Mutating a minibinder against a SPOR domain-containing protein

The target is a SPOR domain-containing protein from Bacteroidota.

Target sequence: MAKIAVKTYKEAVEATPDVKNCFQAGLSGLGTNSTKVNAVNTRLFNGSVNIDLCTATKYANENRWDYSFGYNDKAYFIEVHPANTSEVDVVIKKLQWLKNWLSSQAPELNKIKAQTPYYWIQSGKGAILPGSNQARKVAQAGIKPMPSLRLS

Starting binder: SFEELIRLRDELKRLNAPPGVAAADQMIEAYKKKPDERALRRFNELLRKHIAEVKEAQRRAREQKSNHQ

Structure prediction before any mutation:
Amino acid sequence: MAKIAVKTYKEAVEATPDVKNCFQAGLSGLGTNSTKVNAVNTRLFNGSVNIDLCTATKYANENRWDYSFGYNDKAYFIEVHPANTSEVDVVIKKLQWLKNWLSSQAPELNKIKAQTPYYWIQSGKGAILPGSNQARKVAQAGIKPMPSLRLS
Amino acid sequence: SFEELIRLRDELKRLNAPPGVAAADQMIEAYKKKPDERALRRFNELLRKHIAEVKEAQRRAREQKSNHQ
């Protein structure tokens, strides 16, 4: 028996003051970037949130993350961002903002995050130079850019 | 400009985009309490992007419905 209460994705969003009014059905919170995420069983998508838009007032000048979505009641967090070498430091800063935000402001979303919850989806043809310091930073952070995300 | 922020919020209301309207209302109130021109530029950029996404999503929905009739 689980001793810690676990919320559905929608419940976790609604329990998070910064985004509680921003829940959207399916992948609608990703806007035009919804085409960059798909799954074997699309019925398992639990909703989505445009984090960047919805936290912009409170964190106006910070390195906010783009989106979250739920799949099989696990939380996923995606950043759609150019993937050239010079962009690595910005995406790493955004990931750090997200992890801090999850722990301090969104604990219910943090509790239900997937085993591999963070993804960088590239918004272009750029690539990180192999062997560079930036390539090592990406590998260490576990956030290698990819053209799209497909969930099992 | 702040005048643009109001106009963008009104456009989101016309488009029936509740998450965008809620965000814009918060941005308006935040600017009224503490003017910050850097934040205002970012607010306007975000709302312009969101409006474009809402319009595109509505266009796609209409196109899909038409193609299935």
């Amino acid at each position: 028996m689980a001793k810690i209460a676990v919320k559905t994705y929608k419940e976790a969003v609604e329990a998070t003051p910064d985004v509680k009014n921003c829940f959207q059905a399916g992948l609608s919170g990703l806007g035009t970037n919804s085409t960059k995420v798909n799954a074997v069983n699309t019925r398992l998508f639990n909703g989505s949130v445009n984090i960047d838009l919805c936290t912009a007032t409170k964190y106006a000048n910070e390195n906010r993350w783009d989106y979250s979505f739920g799949y099989n009641d696990k939380a996923y967090f995606i950043e759609v961002h150019p993937a050239n070498t010079s962009e690595v430091d910005v995406v790493i800063k955004k990931l750090q903002w997200l992890k801090n935000w999850l722990s301090s402001q969104a604990p219910e979303l943090n509790k239900i995050k997937a085993q591999t919850p963070y993804y960088w989806i590239q918004s272009g043809k750029g690539a990180i130079l192999p062997g560079s310091n930036q390539a090592r930073k990406v590998a260490q952070a576990g956030i290698k850019p990819m053209p799209s995300l497909r969930l099992s | 400009s702040f005048e643009e922020l109001i106009r963008l919020r009104d456009e989101l209301k016309r488009l029936n985009a509740p998450p965008g309207v809620a965000a814009a209302d918060q941005m308006i109130e935040a600017y009224k309490k503490k003017p910050d021109e850097r934040a205002l530029r970012r607010f306007n950029e975000l709302l312009r992007k969101h409006i474009a996404e809402v319009k595109e999503a509505q266009r796609r929905a209409r196109e899909q419905k038409s193609n299935h009739q």

All structures and effects on binding described here are computed predictions, not laboratory measurements.

1. Q: Binder Q26 rests against target T57, and binder F43 against target T57 and A60. What do Q26N and F43Q do together? A: Predicted binding is essentially unchanged, so the starting design remains the incumbent. N26 still meets T57, while Q43 only grazes target L53, A56 and T57. New contacts elsewhere, including a hydrogen bond from binder E53 to target T32, may offset the missing ring.

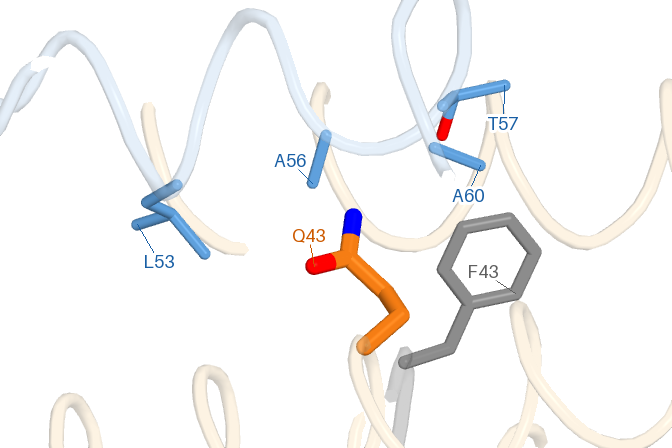
F43Q beside target L53, A56, T57 and A60, with the old side chain gray, the new one orange and target residues blue. Dashes in these pictures mark polar contacts in a single prediction; the discussion ignores those that don't recur across predictions.

2. Q: G20, in the binder's second helix, just brushes target L53. What follows from G20L? A: Predicted affinity falls sharply. The leucine does contact L53, but the binder shifts and its F43 leaves target T57 and A60. Glycine's lack of a side chain probably lets the helix sit close.

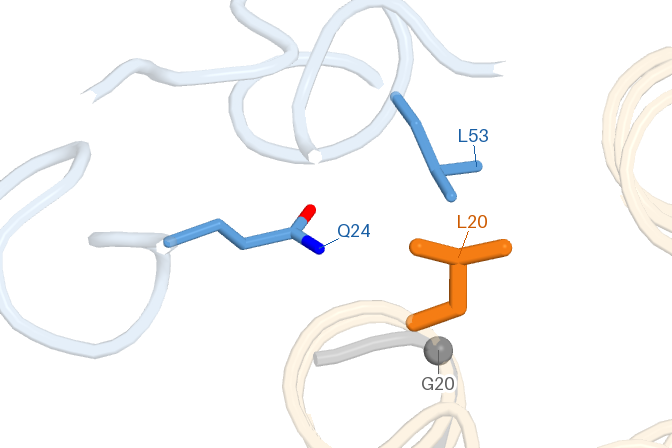
G20L with target Q24 and L53.

3. Q: L46, in the binder's third helix, lies against target D52 and L53. How does L46E fare? A: It is expected to reduce affinity greatly, and no reliable binding arrangement emerges. A likely reason is that glutamate removes hydrophobic contact with L53 and brings a negative charge next to D52.

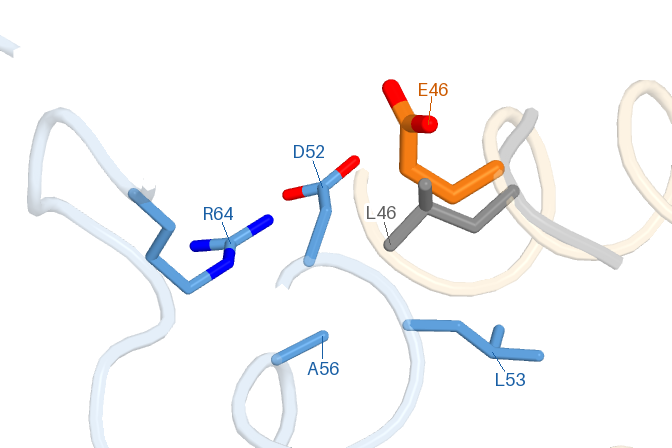
L46E with target D52, L53, A56 and R64.

4. Q: Binder A39 skims target A60 and N61. Binder R42 hydrogen-bonds to the A60 backbone, close to the like charge of target R64. What about A39W with R42T? A: The mutant comes out behind in the prediction. W39 leans on A60, but T42 hardly reaches it and binder F43 loses it. Either the tryptophan's bulk or the missing hydrogen bond could be responsible.

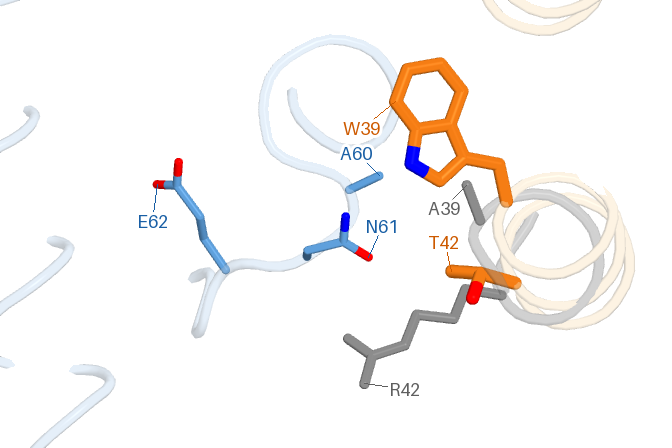
R42T and A39W with target A60, N61 and E62.

5. Q: Binder E53 sits against target T32. What happens when E53Q removes its charge? A: Predicted affinity rises, and this mutant becomes the incumbent. Q53 makes only glancing contact with target T32, N33 and Y67, so the contacts do not explain the gain. A neutral amide may be less costly to shield from water here.

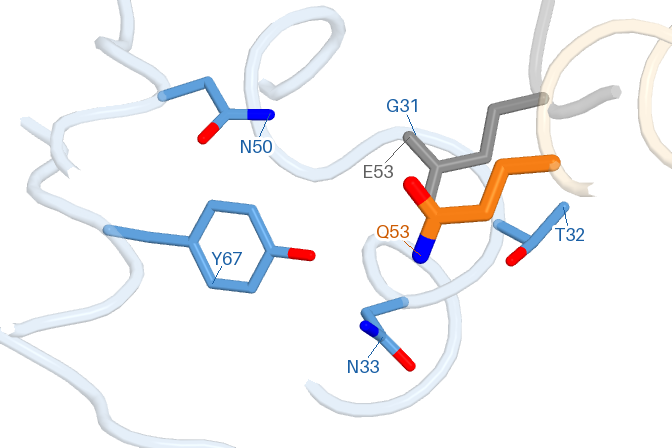
E53Q with target G31, T32, N33, N50 and Y67.

6. Q: Binder F43 covers target T57 and A60, and binder H50 meets target L53. What is the effect of F43L plus H50F? A: The predicted effect is strongly negative. F50 still meets L53, but L43 only grazes target A56. Binder R38 loses target N61, and binder R60 loses target T32. A smaller side chain at 43 or lost polarity at 50 might be the cause.

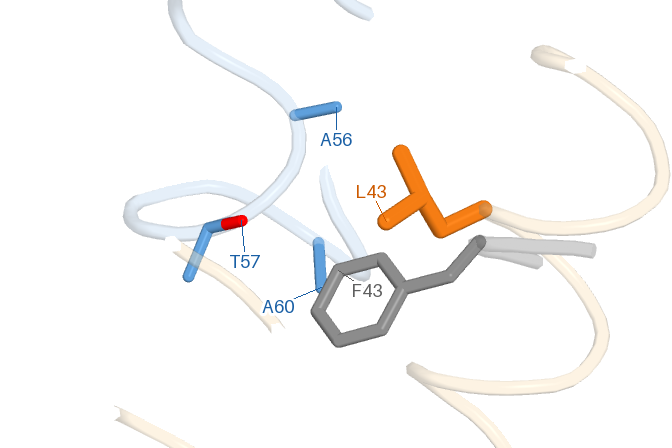
F43L with target A56, T57 and A60.

7. Q: P19, in the binder's second helix, lightly touches target Q24 and L53. Where does P19I leave the design? A: Predicted binding is improved, and I19 joins Q53 in the incumbent. Isoleucine settles against target C22 and Q24, plausibly reaching surface that proline cannot. Binder M27 gains a backbone hydrogen bond to target T57 and binder R38 bonds to target N61, although binder F43 loosens its hold.

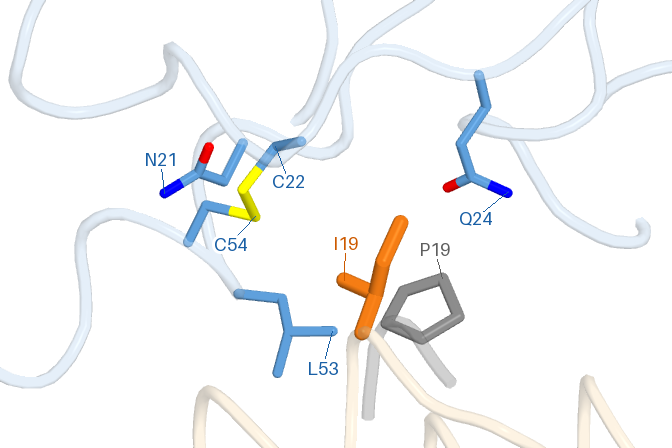
P19I with target N21, C22, Q24, L53 and C54.

8. Q: D36, in a binder loop, hydrogen-bonds to target N61, while binder E56 touches target T32. What do D36N and E56T bring? A: Predicted affinity falls. T56 keeps the T32 contact, but N36 has no lasting partner, and binder R38 and R42 lose their hydrogen bonds to target N61 and A60. The aspartate may organize this polar cluster, though it is not changed alone.

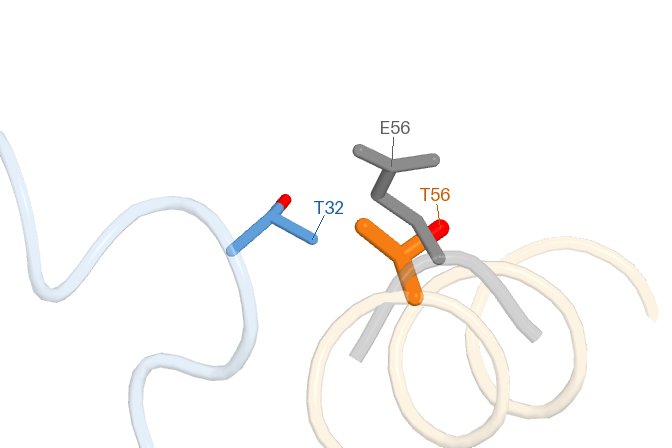
E56T with target T32.

9. Q: Binder R38 hydrogen-bonds to target N61, and binder L46 contacts target D52 and L53. How do R38T and L46R compare with the incumbent? A: They come out far behind in the prediction. R46 forms a salt bridge with D52 but also approaches the positive target R64. T38 scarcely reaches N61, and binder D36 loses its bond there. The salt bridge apparently cannot repay the combined disruption.

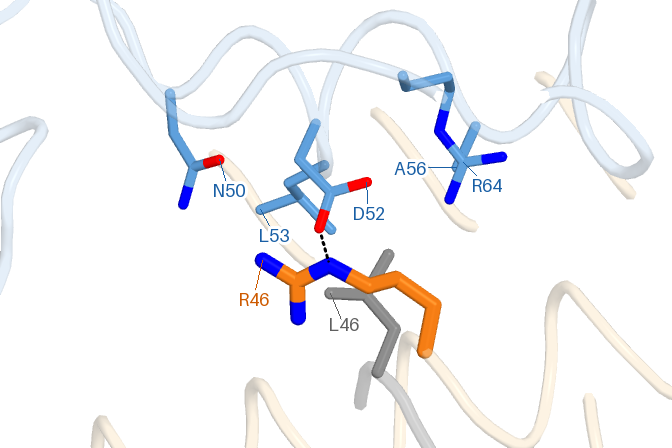
L46R with target N50, D52, L53, A56 and R64.

10. Q: Binder A39 has only faint contact with target A60 and N61. What does A39D do? A: It is expected to reduce affinity substantially. D39 presses on A60 and hydrogen-bonds to N61, while binder D36 loses its own bond to N61. The two aspartates may compete, and partly burying a charge could cost more than the new bond returns.

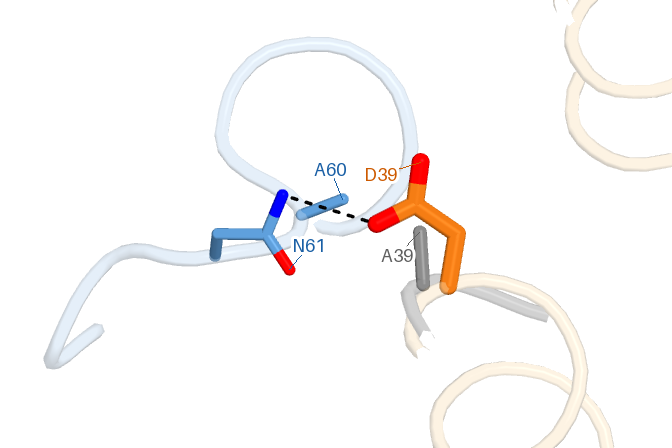
A39D with target A60 and N61.

11. Q: Binder M27 touches target T57 and makes a backbone hydrogen bond with it, while binder R38 bonds to target N61. What comes of M27L and R38A? A: Predicted affinity drops steeply. Both replacements nearly lose their partners, and binder R42 no longer bonds to the target A60 backbone. Long, flexible side chains may be needed to span these gaps, but the two effects cannot be separated.

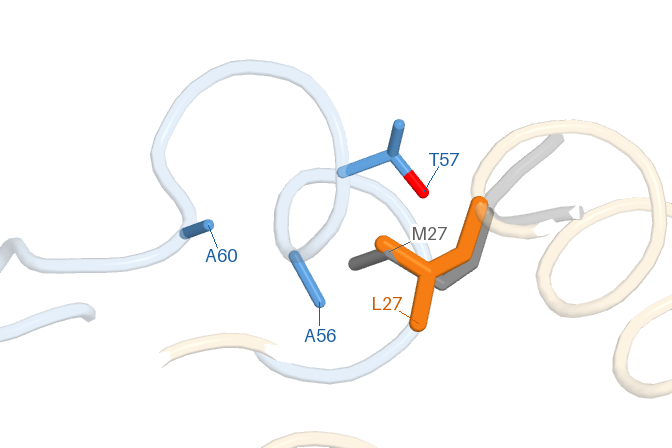
M27L with target A56, T57 and A60.

12. Q: Binder A23 nestles against target L53. How does the larger side chain of A23Q fare? A: Predicted binding stays about level, and the incumbent keeps alanine. Q23 reaches target C54 as well as L53, but binder M27 loses its backbone hydrogen bond to target T57. Gain and loss may cancel.

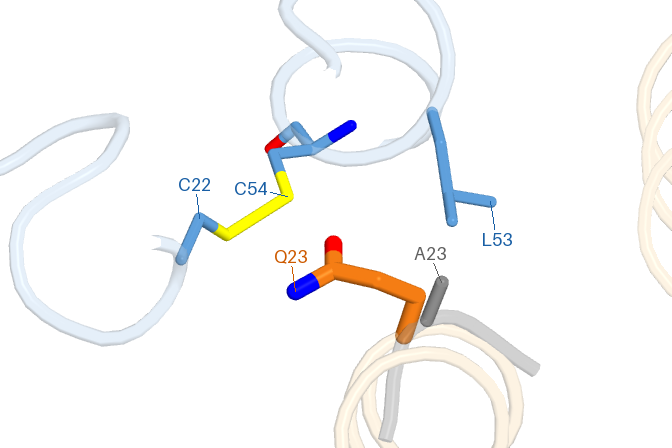
A23Q with target C22, L53 and C54.

13. Q: Binder H50 lies on target L53, and binder A57 barely reaches target T32. What is the result of H50Y with A57L? A: The pair is expected to enhance affinity, and both mutations enter the incumbent. Y50 stays on L53, L57 covers target G31 and T32, and binder F43 returns to target T57 and A60. Fuller coverage of the target is a plausible reason, though neither mutation can take the credit alone.

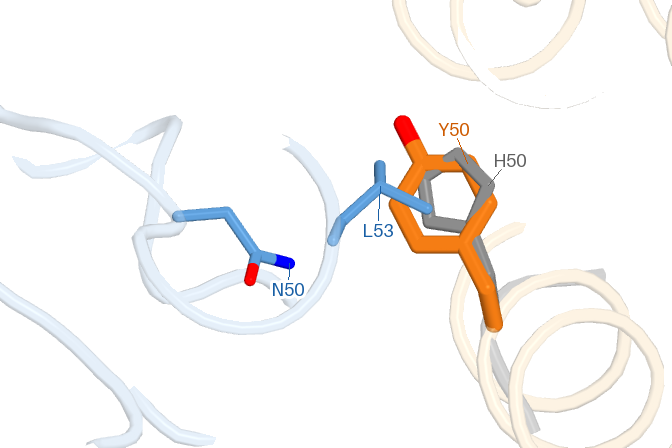
H50Y with target N50 and L53.

14. Q: With binder F43 on target T57 and A60, what does F43L do by itself? A: The predicted effect is roughly neutral, so F43 stays. L43 only brushes target A56 and T57, while binder M27 regains side-by-side contact with T57 and binder R38 bonds to target N61. The ring seems dispensable. That casts suspicion on H50F in mutant 6, although the surrounding sequence now differs.

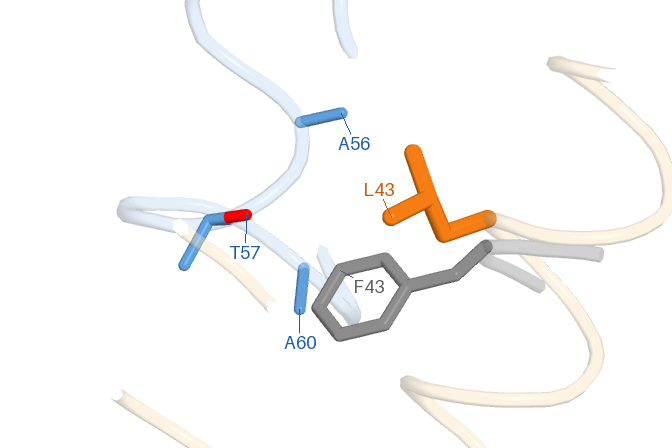
F43L with target A56, T57 and A60.

15. Q: Binder E56 touches target T32, and binder L57 covers target G31 and T32. What follows from E56Q and L57F? A: Predicted binding is reduced. Q56 holds its contact, but F57 only skims T32, and binder Q53 loses the contact and hydrogen bond it has by now formed with T32. The rigid ring may fit this spot poorly, though E56Q could contribute.

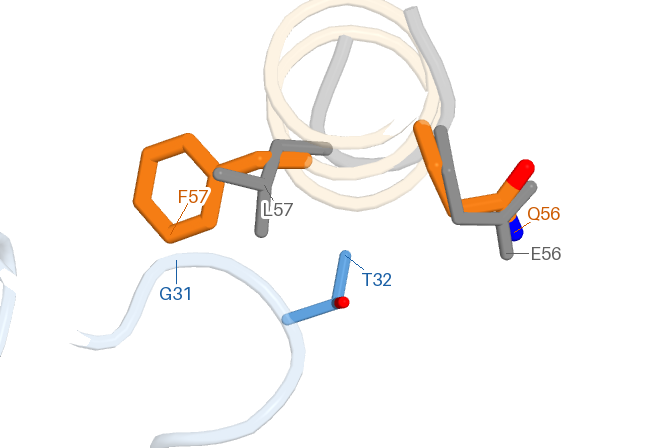
L57F and E56Q with target G31 and T32.

16. Q: Binder Q58, in the third helix, has no persistent contact with the target. Does Q58N matter? A: Predicted affinity hardly moves, and Q58 is kept. N58 finds no partner either, as one might expect of a similar side chain outside the interface.

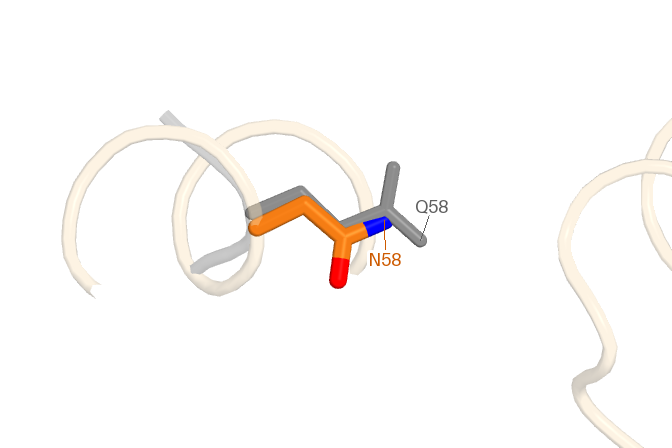
Q58N, with no target residue near enough to be drawn.

17. Q: Binder R42 hydrogen-bonds to the backbone of target A60 and E62 and rests on N61, while binder L46 lies against target D52 and L53. What about R42A with L46Q? A: The predicted effect is large and negative. A42 merely grazes N61, Q46 barely meets target D52 and R64, and binder D36 and M27 lose their hydrogen bonds. Giving up a polar anchor and a hydrophobic contact together probably loosens the interface.

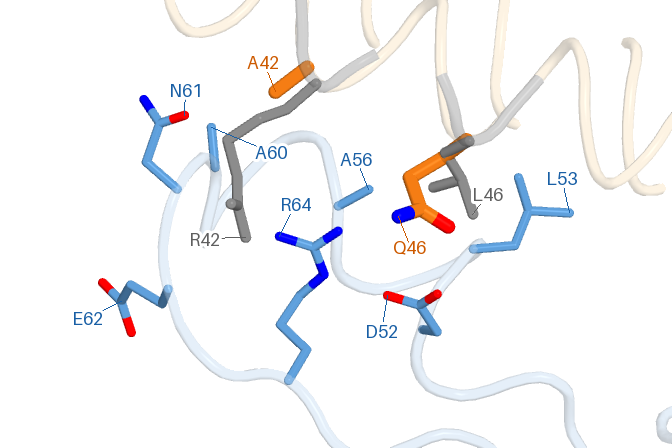
L46Q and R42A with target D52, L53, A56, A60, N61, E62 and R64.

18. Q: Binder I19 sits against target C22 and Q24. What happens with the polar mutation I19Q? A: Predicted binding is about the same, and I19 stays. Q19 keeps both contacts and adds a hydrogen bond to the backbone of target N21. Reach seems to matter more here than hydrophobicity.

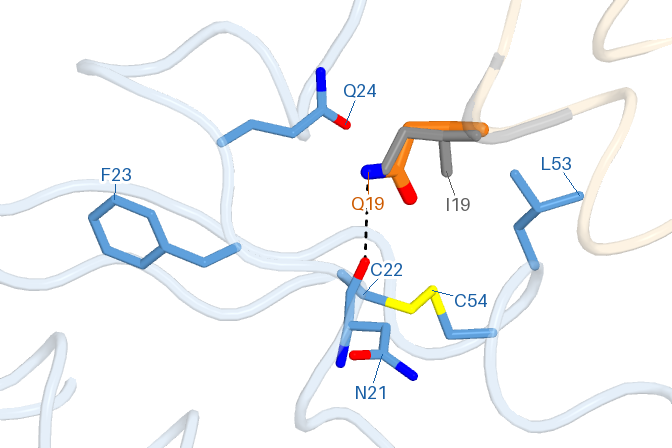
I19Q with target N21, C22, F23, Q24, L53 and C54.

19. Q: And what if I19M places methionine at that same site by target C22 and Q24? A: The mutant comes out about even in the prediction, leaving the incumbent in place. M19 retains both contacts, again suggesting that several side chains can fill this space. Binder R38 and R42 gain hydrogen bonds to target N61, while binder F43 loses target T57 and A60.

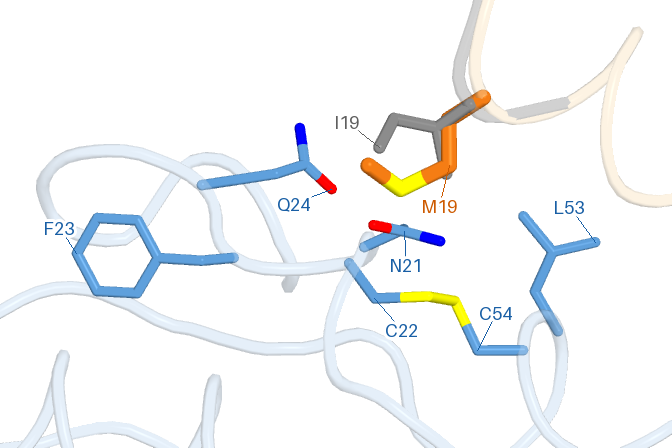
I19M with target N21, C22, F23, Q24, L53 and C54.

The best design overall is mutant 13, carrying P19I, H50Y, E53Q and A57L. Its predicted binding is far better than that of the starting design, and its interface is modelled with confidence.

Final binder: SFEELIRLRDELKRLNAPIGVAAADQMIEAYKKKPDERALRRFNELLRKYIAQVKELQRRAREQKSNHQ

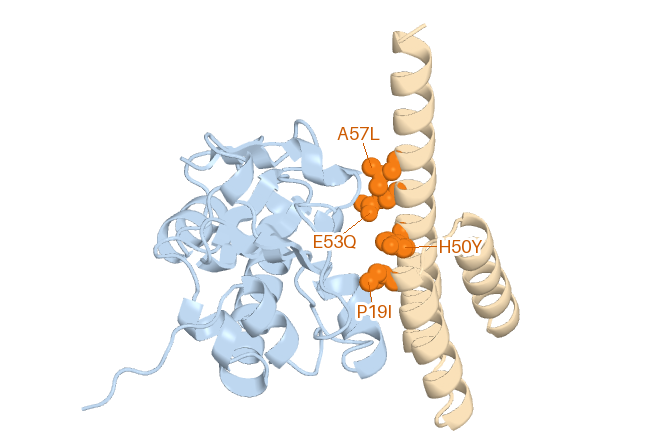
The final complex, with the target pale blue, the binder pale orange and side chains that differ from the start as orange spheres.

What does this target want from a binder? The predictions favor close coverage of target L53 by binder A23, L46 and Y50, with a glycine at 20 apparently leaving room. Every mutant that makes position 46 polar or charged is predicted to bind far worse, though only L46E is tested alone. On one side, they favor a residue at binder 19 that reaches target C22 and Q24, whether isoleucine, methionine or glutamine. At target G31 and T32, they favor neutral glutamine at binder 53 and, on evidence from paired mutations, leucine at 57.

Around target T57 and the A60 to E62 loop, the predictions favor keeping binder M27, D36, R38 and R42, although each is replaced only alongside another mutation. Binder positions 23, 26, 43 and 58 appear more tolerant. The changes to avoid are bulk at 20, acid at 39 or 46, and possibly tryptophan at 39 or phenylalanine at 50 or 57. A new hydrogen bond or salt bridge does not by itself raise predicted affinity, especially when existing contacts are lost along the way.